# Substitutions in a nanobody designed against a Thoeris ThsB protein

The target was the Thoeris protein ThsB TIR-like domain-containing protein from an unclassified *Methanosphaera*.

Target sequence: MTNETKNIYISYNHTDKYFKDKLNKIIGEKYKITSSPQEYSIKNNINRYFEQLENNSEDIVIVLIGTDTYKSKNVDWEIEYGLSHDSCIIGLCLPTNDDYRKKTVNPSKLPIKLVNNLYSGYASYFDWTDNIEDLEEYIDISYNQKMNKHAIMF

Starting nanobody (numbered sequentially, not by an antibody scheme): DVQLVESGGGLVQPGGSLRLSCAASGFTLSRYSNGWFRQAPGKEREFIGAIRRFGDIKFYAVSEWGRFTISRDNSKNTLYLQMNSLRPEDTAVYYCAAGKGNEPFLVEEYDYWGQGTLVTVSS

Predicted structure:
Amino acid sequence: MTNETKNIYISYNHTDKYFKDKLNKIIGEKYKITSSPQEYSIKNNINRYFEQLENNSEDIVIVLIGTDTYKSKNVDWEIEYGLSHDSCIIGLCLPTNDDYRKKTVNPSKLPIKLVNNLYSGYASYFDWTDNIEDLEEYIDISYNQKMNKHAIMF
Amino acid sequence: DVQLVESGGGLVQPGGSLRLSCAASGFTLSRYSNGWFRQAPGKEREFIGAIRRFGDIKFYAVSEWGRFTISRDNSKNTLYLQMNSLRPEDTAVYYCAAGKGNEPFLVEEYDYWGQGTLVTVSS
């Protein structure tokens, strides 16, 4: 009966908002979802943003990997705070990313802390899917995997 | 019986190319993650690249990005490693592996291993 409902933070670059909203629709009845605030909100009060990140209690950070995600400062900060809270980190490659169609991950196009934790085995990486059963499997595998690992903070 | 057999190793000059093969029998490669690793004398087994079973996503060691290409022919149940621009430091025994783990970078996530094929890069 009794899997605890996991808290998921969706980290995304502002150009990928469509997929953040879509993911919330797919999994939002199974998990407690929060996400990056809109870009203008971050710019208008950066201190409030960092206070919210410091006080978040997420079990999992799902990073949406679009074309420009690796350039996004808010994604970098959200990964950093997630790692400092021992959150499970999952990269989810969006269909709009060339890597999705090519089925090949270019590590220079990923946030650096995601790369470091991916290659150490702490973080996970999957392609986008609309199938909730696949998403639940990815989450369960990734969360259990990190339980025996340590986050890399650099 | 489950078996992985590497072939295609040998002596090649610096700057050269070599294609390794890994034939699987007794199981279907595409149902597992498939990886290439290498081990130079006195060193630990090193990740080169993999095709991960969740989506057949290809991963490569960051240091090898652009030089090596992994592919798989499912009709032949065979994994390949194309190596270009070879250097003396690429000299090692090359292993293929298959496993159910979701961490394609880690040796302990692989259940089946070949015996290896030696690649020597030397003038």
């Amino acid at each position: 009966m009794t899997n605890e409902t996991k808290n998921i933070y969706i980290s995304y670059n502002h150009t990928d908002k469509y997929f953040k909203d879509k993911l919330n629709k797919i999994i939002g009845e199974k998990y407690k979802i929060t996400s990056s605030p809109q870009e203008y909100s971050i710019k208008n009060n950066i201190n409030r943003y960092f206070e919210q990140l410091e006080n978040n209690s997420e079990d999992i950070v799902i990073v949406l990997i679009g074309t420009d995600t690796y350039k996004s400062k808010n994604v970098d900060w959200e990964i950093e705070y997630g790692l400092s809270h021992d959150s499970c980190i999952i990269g989810l490659c969006l269909p709009t990313n060339d890597d999705y169609r090519k089925k090949t991950v270019n590590p220079s196009k990923l946030p650096i802390k995601l790369v470091n934790n991916l290659y150490s085995g702490y973080a996970s990486y999957f392609d986008w899917t609309d199938n909730i059963e696949d998403l639940e499997e990815y989450i369960d595998i990734s969360y259990n995997q990190k339980m025996n690992k340590h986050a890399i903070m650099f | 019986d489950v078996q992985l057999v590497e072939s295609g190793g040998g002596l090649v000059q610096p700057g050269g190319s070599l294609r390794l093969s890994c034939a699987a029998s007794g199981f279907t490669l595409s149902r597992y993650s498939n990886g290439w690793f290498r081990q130079a004398p006195g060193k630990e087994r090193e990740f080169i690249g993999a095709i991960r079973r969740f989506g057949d996503i290809k991963f490569y060691a960051v240091s090898e990005w652009g030089r090596f290409t992994i592919s798989r022919d499912n009709s032949k149940n065979t994994l390949y490693l194309q190596m270009n621009s070879l250097r003396p430091e690429d000299t090692a025994v090359y292993y293929c592996a298959a496993g159910k783990g979701n961490e394609p970078f880690l040796v302990e996530e692989y259940d089946y291993w070949g015996q290896g094929t030696l690649v020597t890069v030397s003038s």

All structures and binding outcomes described here were computed, and none was measured.

## 1. Lysine 58 to isoleucine

In the binder's CDR2, Lys58 paired its backbone with target Lys103 and Val105 and lay against Thr104. The isoleucine variant showed a predicted loss in affinity, so the starting design remained the reference. The backbone pairing survived, but packing against Thr104 gave way to a backbone hydrogen bond, suggesting that a branched side chain fitted this loop less well.

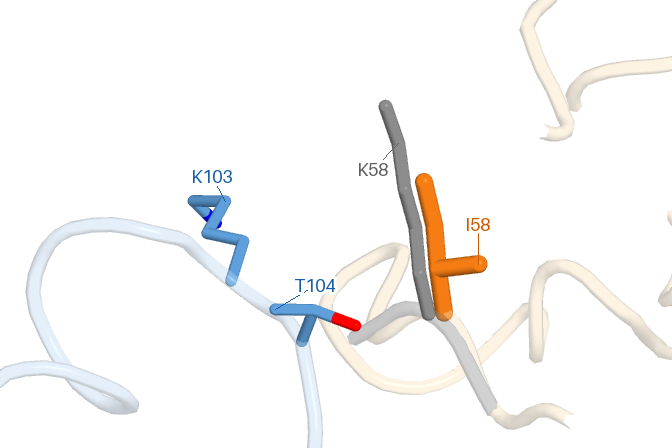
Lysine 58 to isoleucine beside target Lys103 and Thr104, with the old side chain gray, the new one orange and target residues blue. In every panel, a dashed line is a polar contact in that particular model; only those that persist from model to model count as bonds in the text.

## 2. Aspartate 56 to valine and glutamate 103 to isoleucine

Binder Asp56 grazed target Lys103, while Glu103 in CDR3 contacted target Gly121 and hydrogen-bonded to Gln145. With both substitutions applied, predicted binding was greatly reduced, and the reference was kept. No reliable pose emerged, so contacts could not explain the loss.

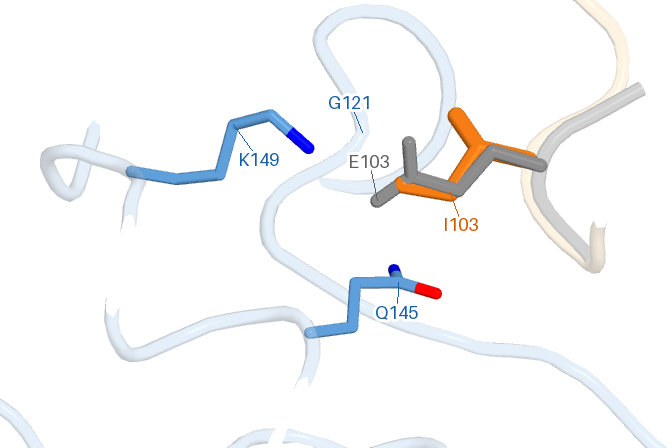
Glutamate 103 to isoleucine, overlaid on the earlier design's pose, with target Gly121, Gln145 and Lys149.

## 3. Isoleucine 57 to arginine and phenylalanine 105 to tyrosine

Binder Ile57 rested on the target strand from Tyr125 to Asp127, and binder Phe105 on the target's helical Leu118 and Tyr119. The expected effect of the pair was much weaker binding, and it was discarded. The complex could not be modelled with confidence. A long, charged arginine may have been hard to accommodate, although neither substitution was tested alone.

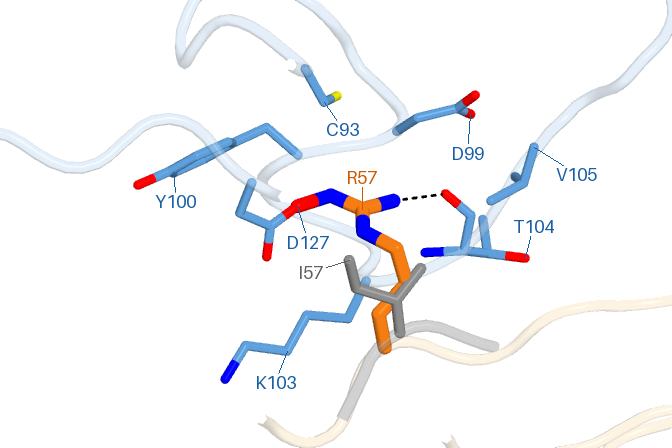
Isoleucine 57 to arginine among target residues including Tyr100, Lys103, Val105 and Asp127.

## 4. Glutamate 103 to isoleucine

Binder Glu103, which met target Gly121 and Gln145, was next replaced alone. The substitution was predicted to favor complex formation, and this variant became the reference. Isoleucine kept both contacts without the hydrogen bond, perhaps sparing the cost of partly burying a charge. By inference, valine 56 had been the liability in variant 2.

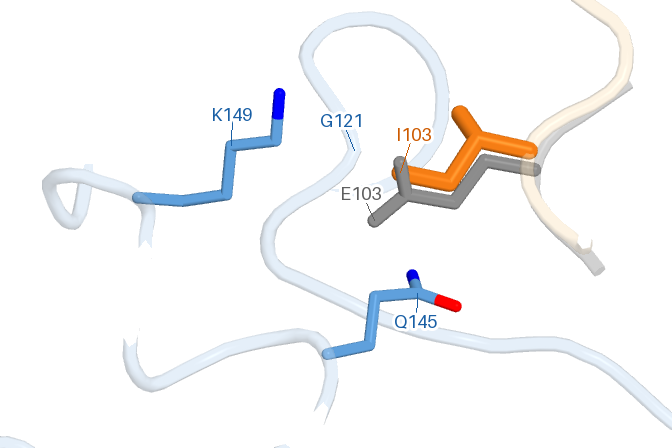
Glutamate 103 to isoleucine near target Gly121, Gln145 and Lys149.

## 5. Phenylalanine 59 to leucine

Binder Phe59 bridged target Val105 and Tyr125. With leucine there, the modelled complex seemed far more loosely bound, and phenylalanine was retained. Leucine reached only Val105, suggesting that the larger ring was needed to span loop and strand.

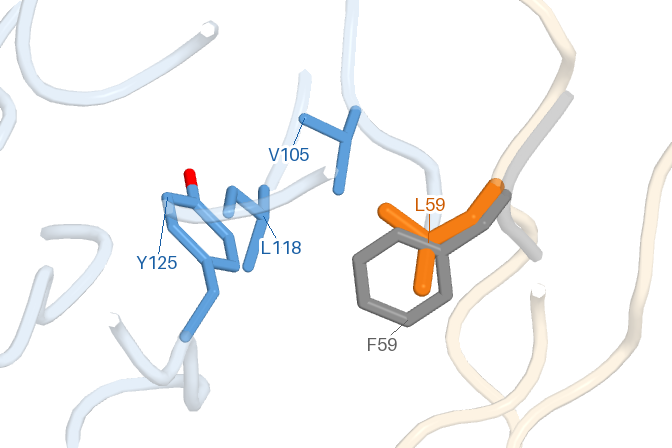
Phenylalanine 59 to leucine with target Val105, Leu118 and Tyr125.

## 6. Arginine 52 to methionine and aspartate 56 to methionine

Binder Arg52 hydrogen-bonded to the backbone of target Tyr125 and leaned on Phe126, whereas binder Asp56 only brushed target Lys103. The variant showed a large computed loss in affinity and was set aside. Met52 made no lasting contact, and Met56 stayed peripheral. Losing arginine's hold on the strand was a plausible cause, but variant 2 suggested that replacing Asp56 could also be costly.

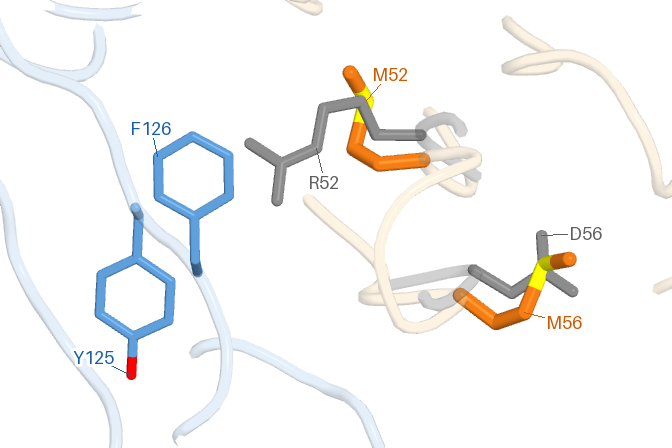
Arginine 52 to methionine and aspartate 56 to methionine, with target Tyr125 and Phe126.

## 7. Lysine 58 to histidine and leucine 106 to glutamine

Binder Lys58 ran along the target loop from Lys103 to Val105, while binder Leu106 scarcely reached target Tyr119, Ser120 and Lys149. With both substitutions applied, predicted binding was enhanced, giving a new reference. His58 kept the loop contacts and added a hydrogen bond to the Lys103 backbone. Gln106 bonded to Lys149 and the Ser120 backbone, polar partners that leucine's side chain could not satisfy. Either substitution could have contributed.

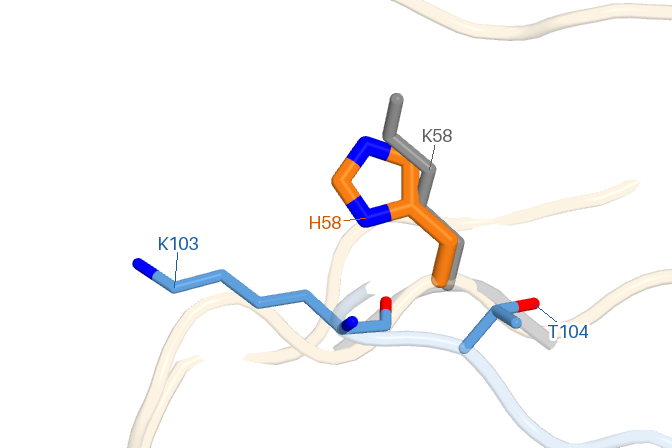
Lysine 58 to histidine beside target Lys103 and Thr104.

## 8. Glycine 55 to glutamine and glycine 101 to serine

Binder Gly55 made marginal contact with target Lys103, and binder Gly101 had no consistent partner. The pair was predicted to favor complex formation, and both entered the reference. Gln55 lay against target Phe126, Asp127 and Tyr138, hydrogen-bonded to the Asp127 backbone and bonded through its own backbone to Lys103. Elsewhere, binder Glu109 gained a salt bridge to target Lys149. Glutamine probably filled unused space, although Ser101, still without a partner, may have acted indirectly.

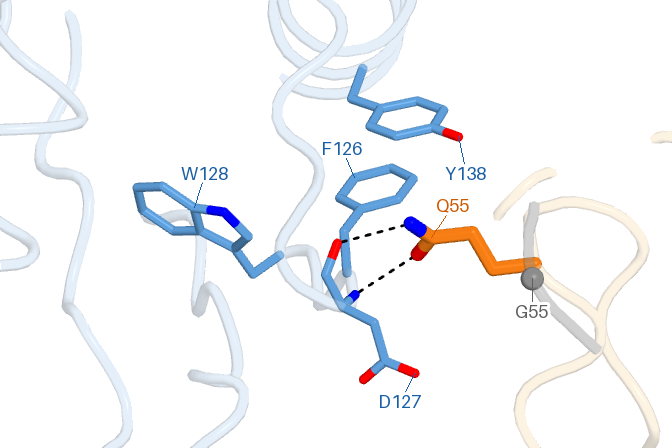
Glycine 55 to glutamine with target Phe126, Asp127, Trp128 and Tyr138.

## 9. Phenylalanine 105 to asparagine and valine 107 to proline

Binder Phe105 covered target Leu118 and Tyr119, while binder Val107 made no stable contact. The expected effect was neither stronger nor weaker binding, and the reference stood. Asn105 stayed against Tyr119 and hydrogen-bonded to its backbone, which may have offset the loss of the Leu118 contact and of binder Glu109's salt bridge. Pro107 did not engage the target.

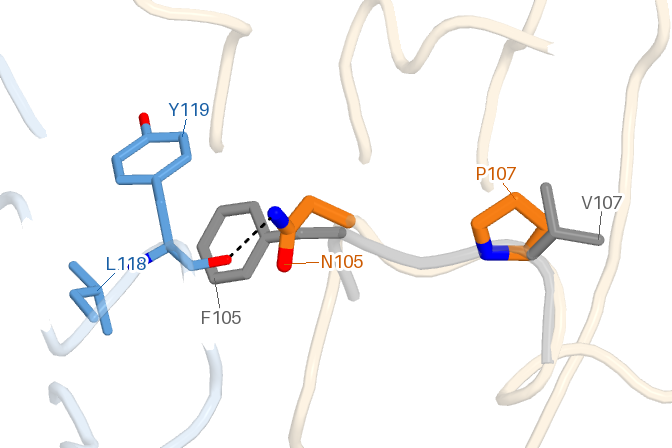
Phenylalanine 105 to asparagine and valine 107 to proline, with target Leu118 and Tyr119.

## 10. Histidine 58 to lysine

Binder His58 paired with the target loop, its side chain bonding to the Lys103 backbone. Restoring lysine was predicted to leave complex formation essentially unaffected, and histidine stayed in the reference. Lysine lost that side-chain bond but preserved the backbone pairing and the packing against target Thr104. This pointed to binder Gln106 as the likelier source of the gain in variant 7.

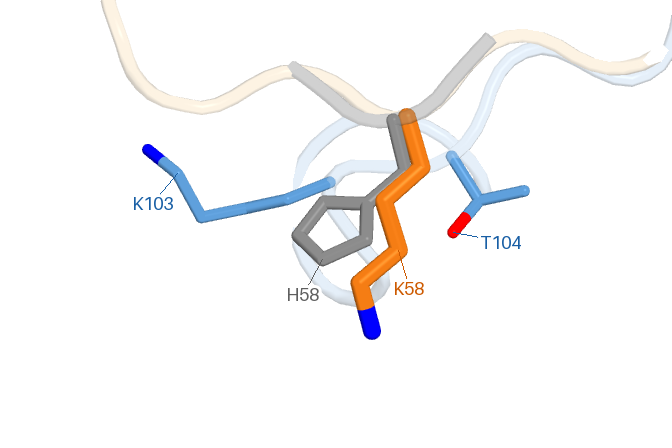
Histidine 58 to lysine beside target Lys103 and Thr104.

## 11. Glutamine 55 to glutamate

Binder Gln55 sat against target Phe126, Asp127 and Tyr138. With glutamate there, the modelled complex seemed much more loosely bound, and the reference was unchanged. Glu55 hydrogen-bonded to Tyr138 and the Asp127 backbone but placed its negative charge beside that of Asp127. Repulsion probably unsettled the patch, where binder Arg52 and Ile57 also lost contact with target Phe126.

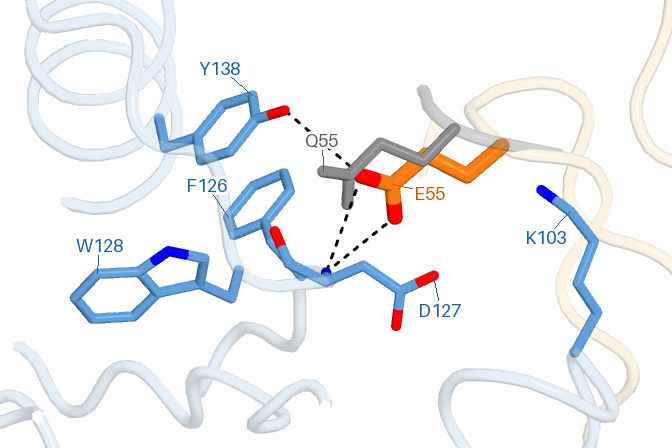
Glutamine 55 to glutamate among target Lys103, Phe126, Asp127, Trp128 and Tyr138.

## 12. Histidine 58 to glycine and isoleucine 103 to leucine

Binder His58 held the loop around target Thr104, and binder Ile103 touched target Gly121 and Gln145. The variant showed a large predicted loss in affinity and was not carried forward. Its pose was too uncertain for contacts to be read. Glycine may have made the paired backbone too flexible, but leucine's share remained unknown.

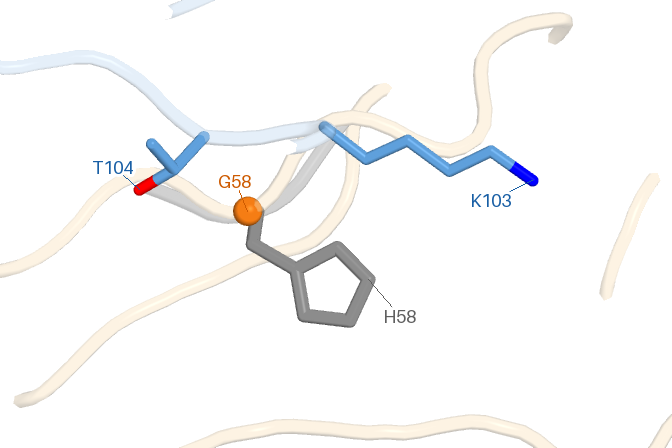
Histidine 58 to glycine beside target Lys103 and Thr104.

## 13. Phenylalanine 54 to aspartate

Binder Phe54 lay over target Phe126 and Ile141. With aspartate in its place, computed binding was reduced, and the reference was kept. Asp54 only skimmed Ile141, and binder Asn102 lost its hydrogen bonds to target Ser124 and Gln145. A short, charged side chain presumably suited this hydrophobic patch poorly.

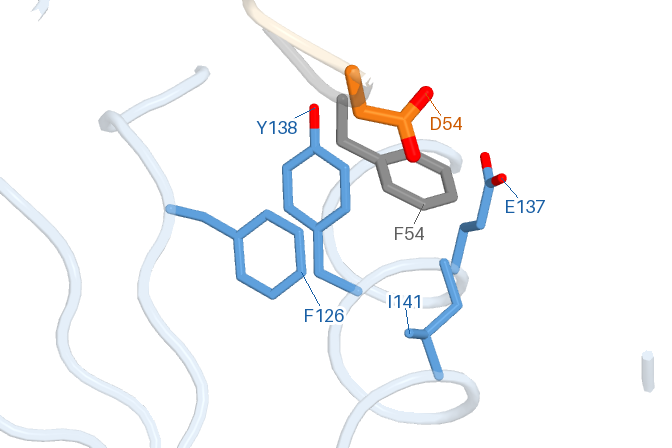
Phenylalanine 54 to aspartate with target Phe126, Glu137, Tyr138 and Ile141.

## 14. Phenylalanine 59 to isoleucine and phenylalanine 105 to histidine

Binder Phe59 contacted target Val105 and Tyr125, and binder Phe105 contacted target Leu118 and Tyr119. The expected effect was far weaker binding, so neither substitution was retained. Ile59 exchanged both partners for Tyr119, whereas His105 stayed on Tyr119 and bonded to the Leu118 backbone. Given variants 5 and 9, position 59 was the more probable cause.

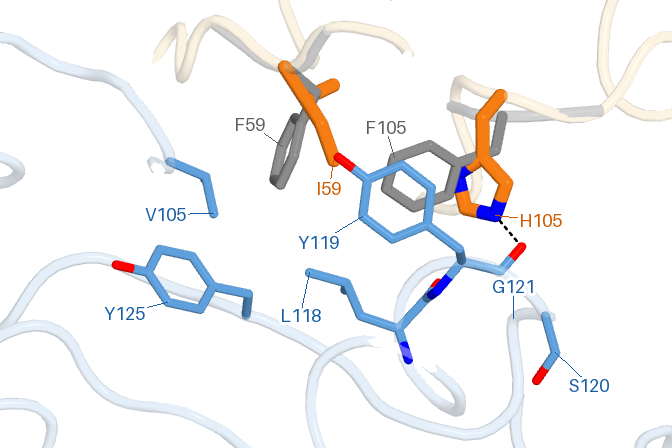
Phenylalanine 105 to histidine and phenylalanine 59 to isoleucine, with target residues including Val105, Leu118, Tyr119 and Tyr125.

## 15. Phenylalanine 105 to aspartate and glutamine 106 to proline

Binder Phe105 rested on target Leu118 and Tyr119, while binder Gln106 bonded to the target backbone at Tyr119 and Ser120. The pair was predicted to strongly disfavor complex formation, and the reference stood. Both new residues merely grazed Tyr119, and binder Asn102 lost its hydrogen bonds. Proline cannot donate such bonds and aspartate is costly to bury, so either may have loosened CDR3.

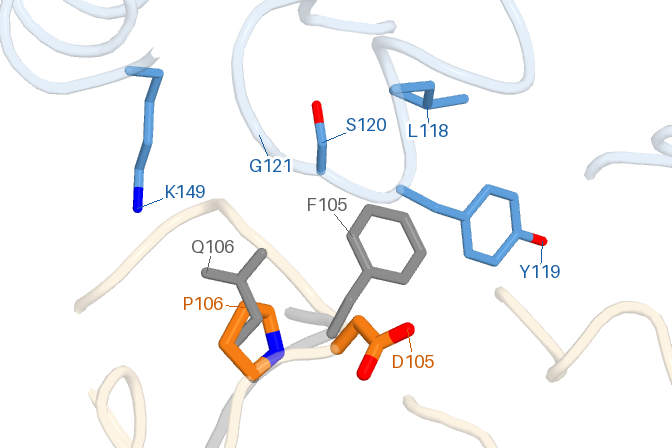
Glutamine 106 to proline and phenylalanine 105 to aspartate, with target Leu118, Tyr119, Ser120, Gly121 and Lys149.

## The preferred design and the target's requirements

Variant 8 was the best overall, with predicted binding far better than that of the starting design. It carried glycine 55 to glutamine, lysine 58 to histidine, glycine 101 to serine, glutamate 103 to isoleucine and leucine 106 to glutamine.

Final sequence: DVQLVESGGGLVQPGGSLRLSCAASGFTLSRYSNGWFRQAPGKEREFIGAIRRFQDIHFYAVSEWGRFTISRDNSKNTLYLQMNSLRPEDTAVYYCAAGKSNIPFQVEEYDYWGQGTLVTVSS

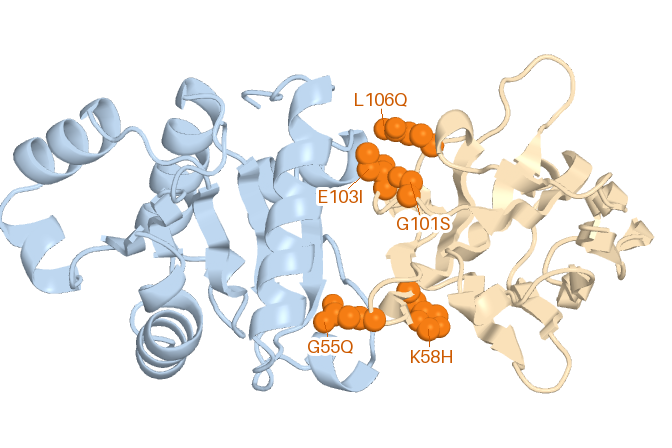
The final complex, with the target pale blue, the binder pale orange and side chains that differ from the start as orange spheres.

In the confidently modelled final interface, CDR2 gripped the target's Lys103–Val105 loop and Tyr125–Asp127 strand. Here the predictions favored phenylalanine at binder positions 54 and 59 for hydrophobic packing, neutral glutamine at 55, and histidine or lysine at 58 alongside the backbone pairing. They also supported keeping binder Arg52, Asp56 and Ile57, although these were changed only in double variants.

CDR3 engaged the target's helices, assisted by the binder's unvaried framework residues Tyr60 and Val62 at target Tyr119. The predictions preferred nonpolar isoleucine to glutamate at binder position 103 and, by inference, a hydrogen-bond donor such as glutamine at 106. Position 105 accepted phenylalanine or, alongside proline 107, asparagine.

The predictions disfavored negative charge at binder positions 54 and 55, smaller aliphatic residues at 59 and isoleucine at 58. Valine at 56 also appeared harmful, while glycine at 58, aspartate at 105 and proline at 106 were suspect only from paired substitutions.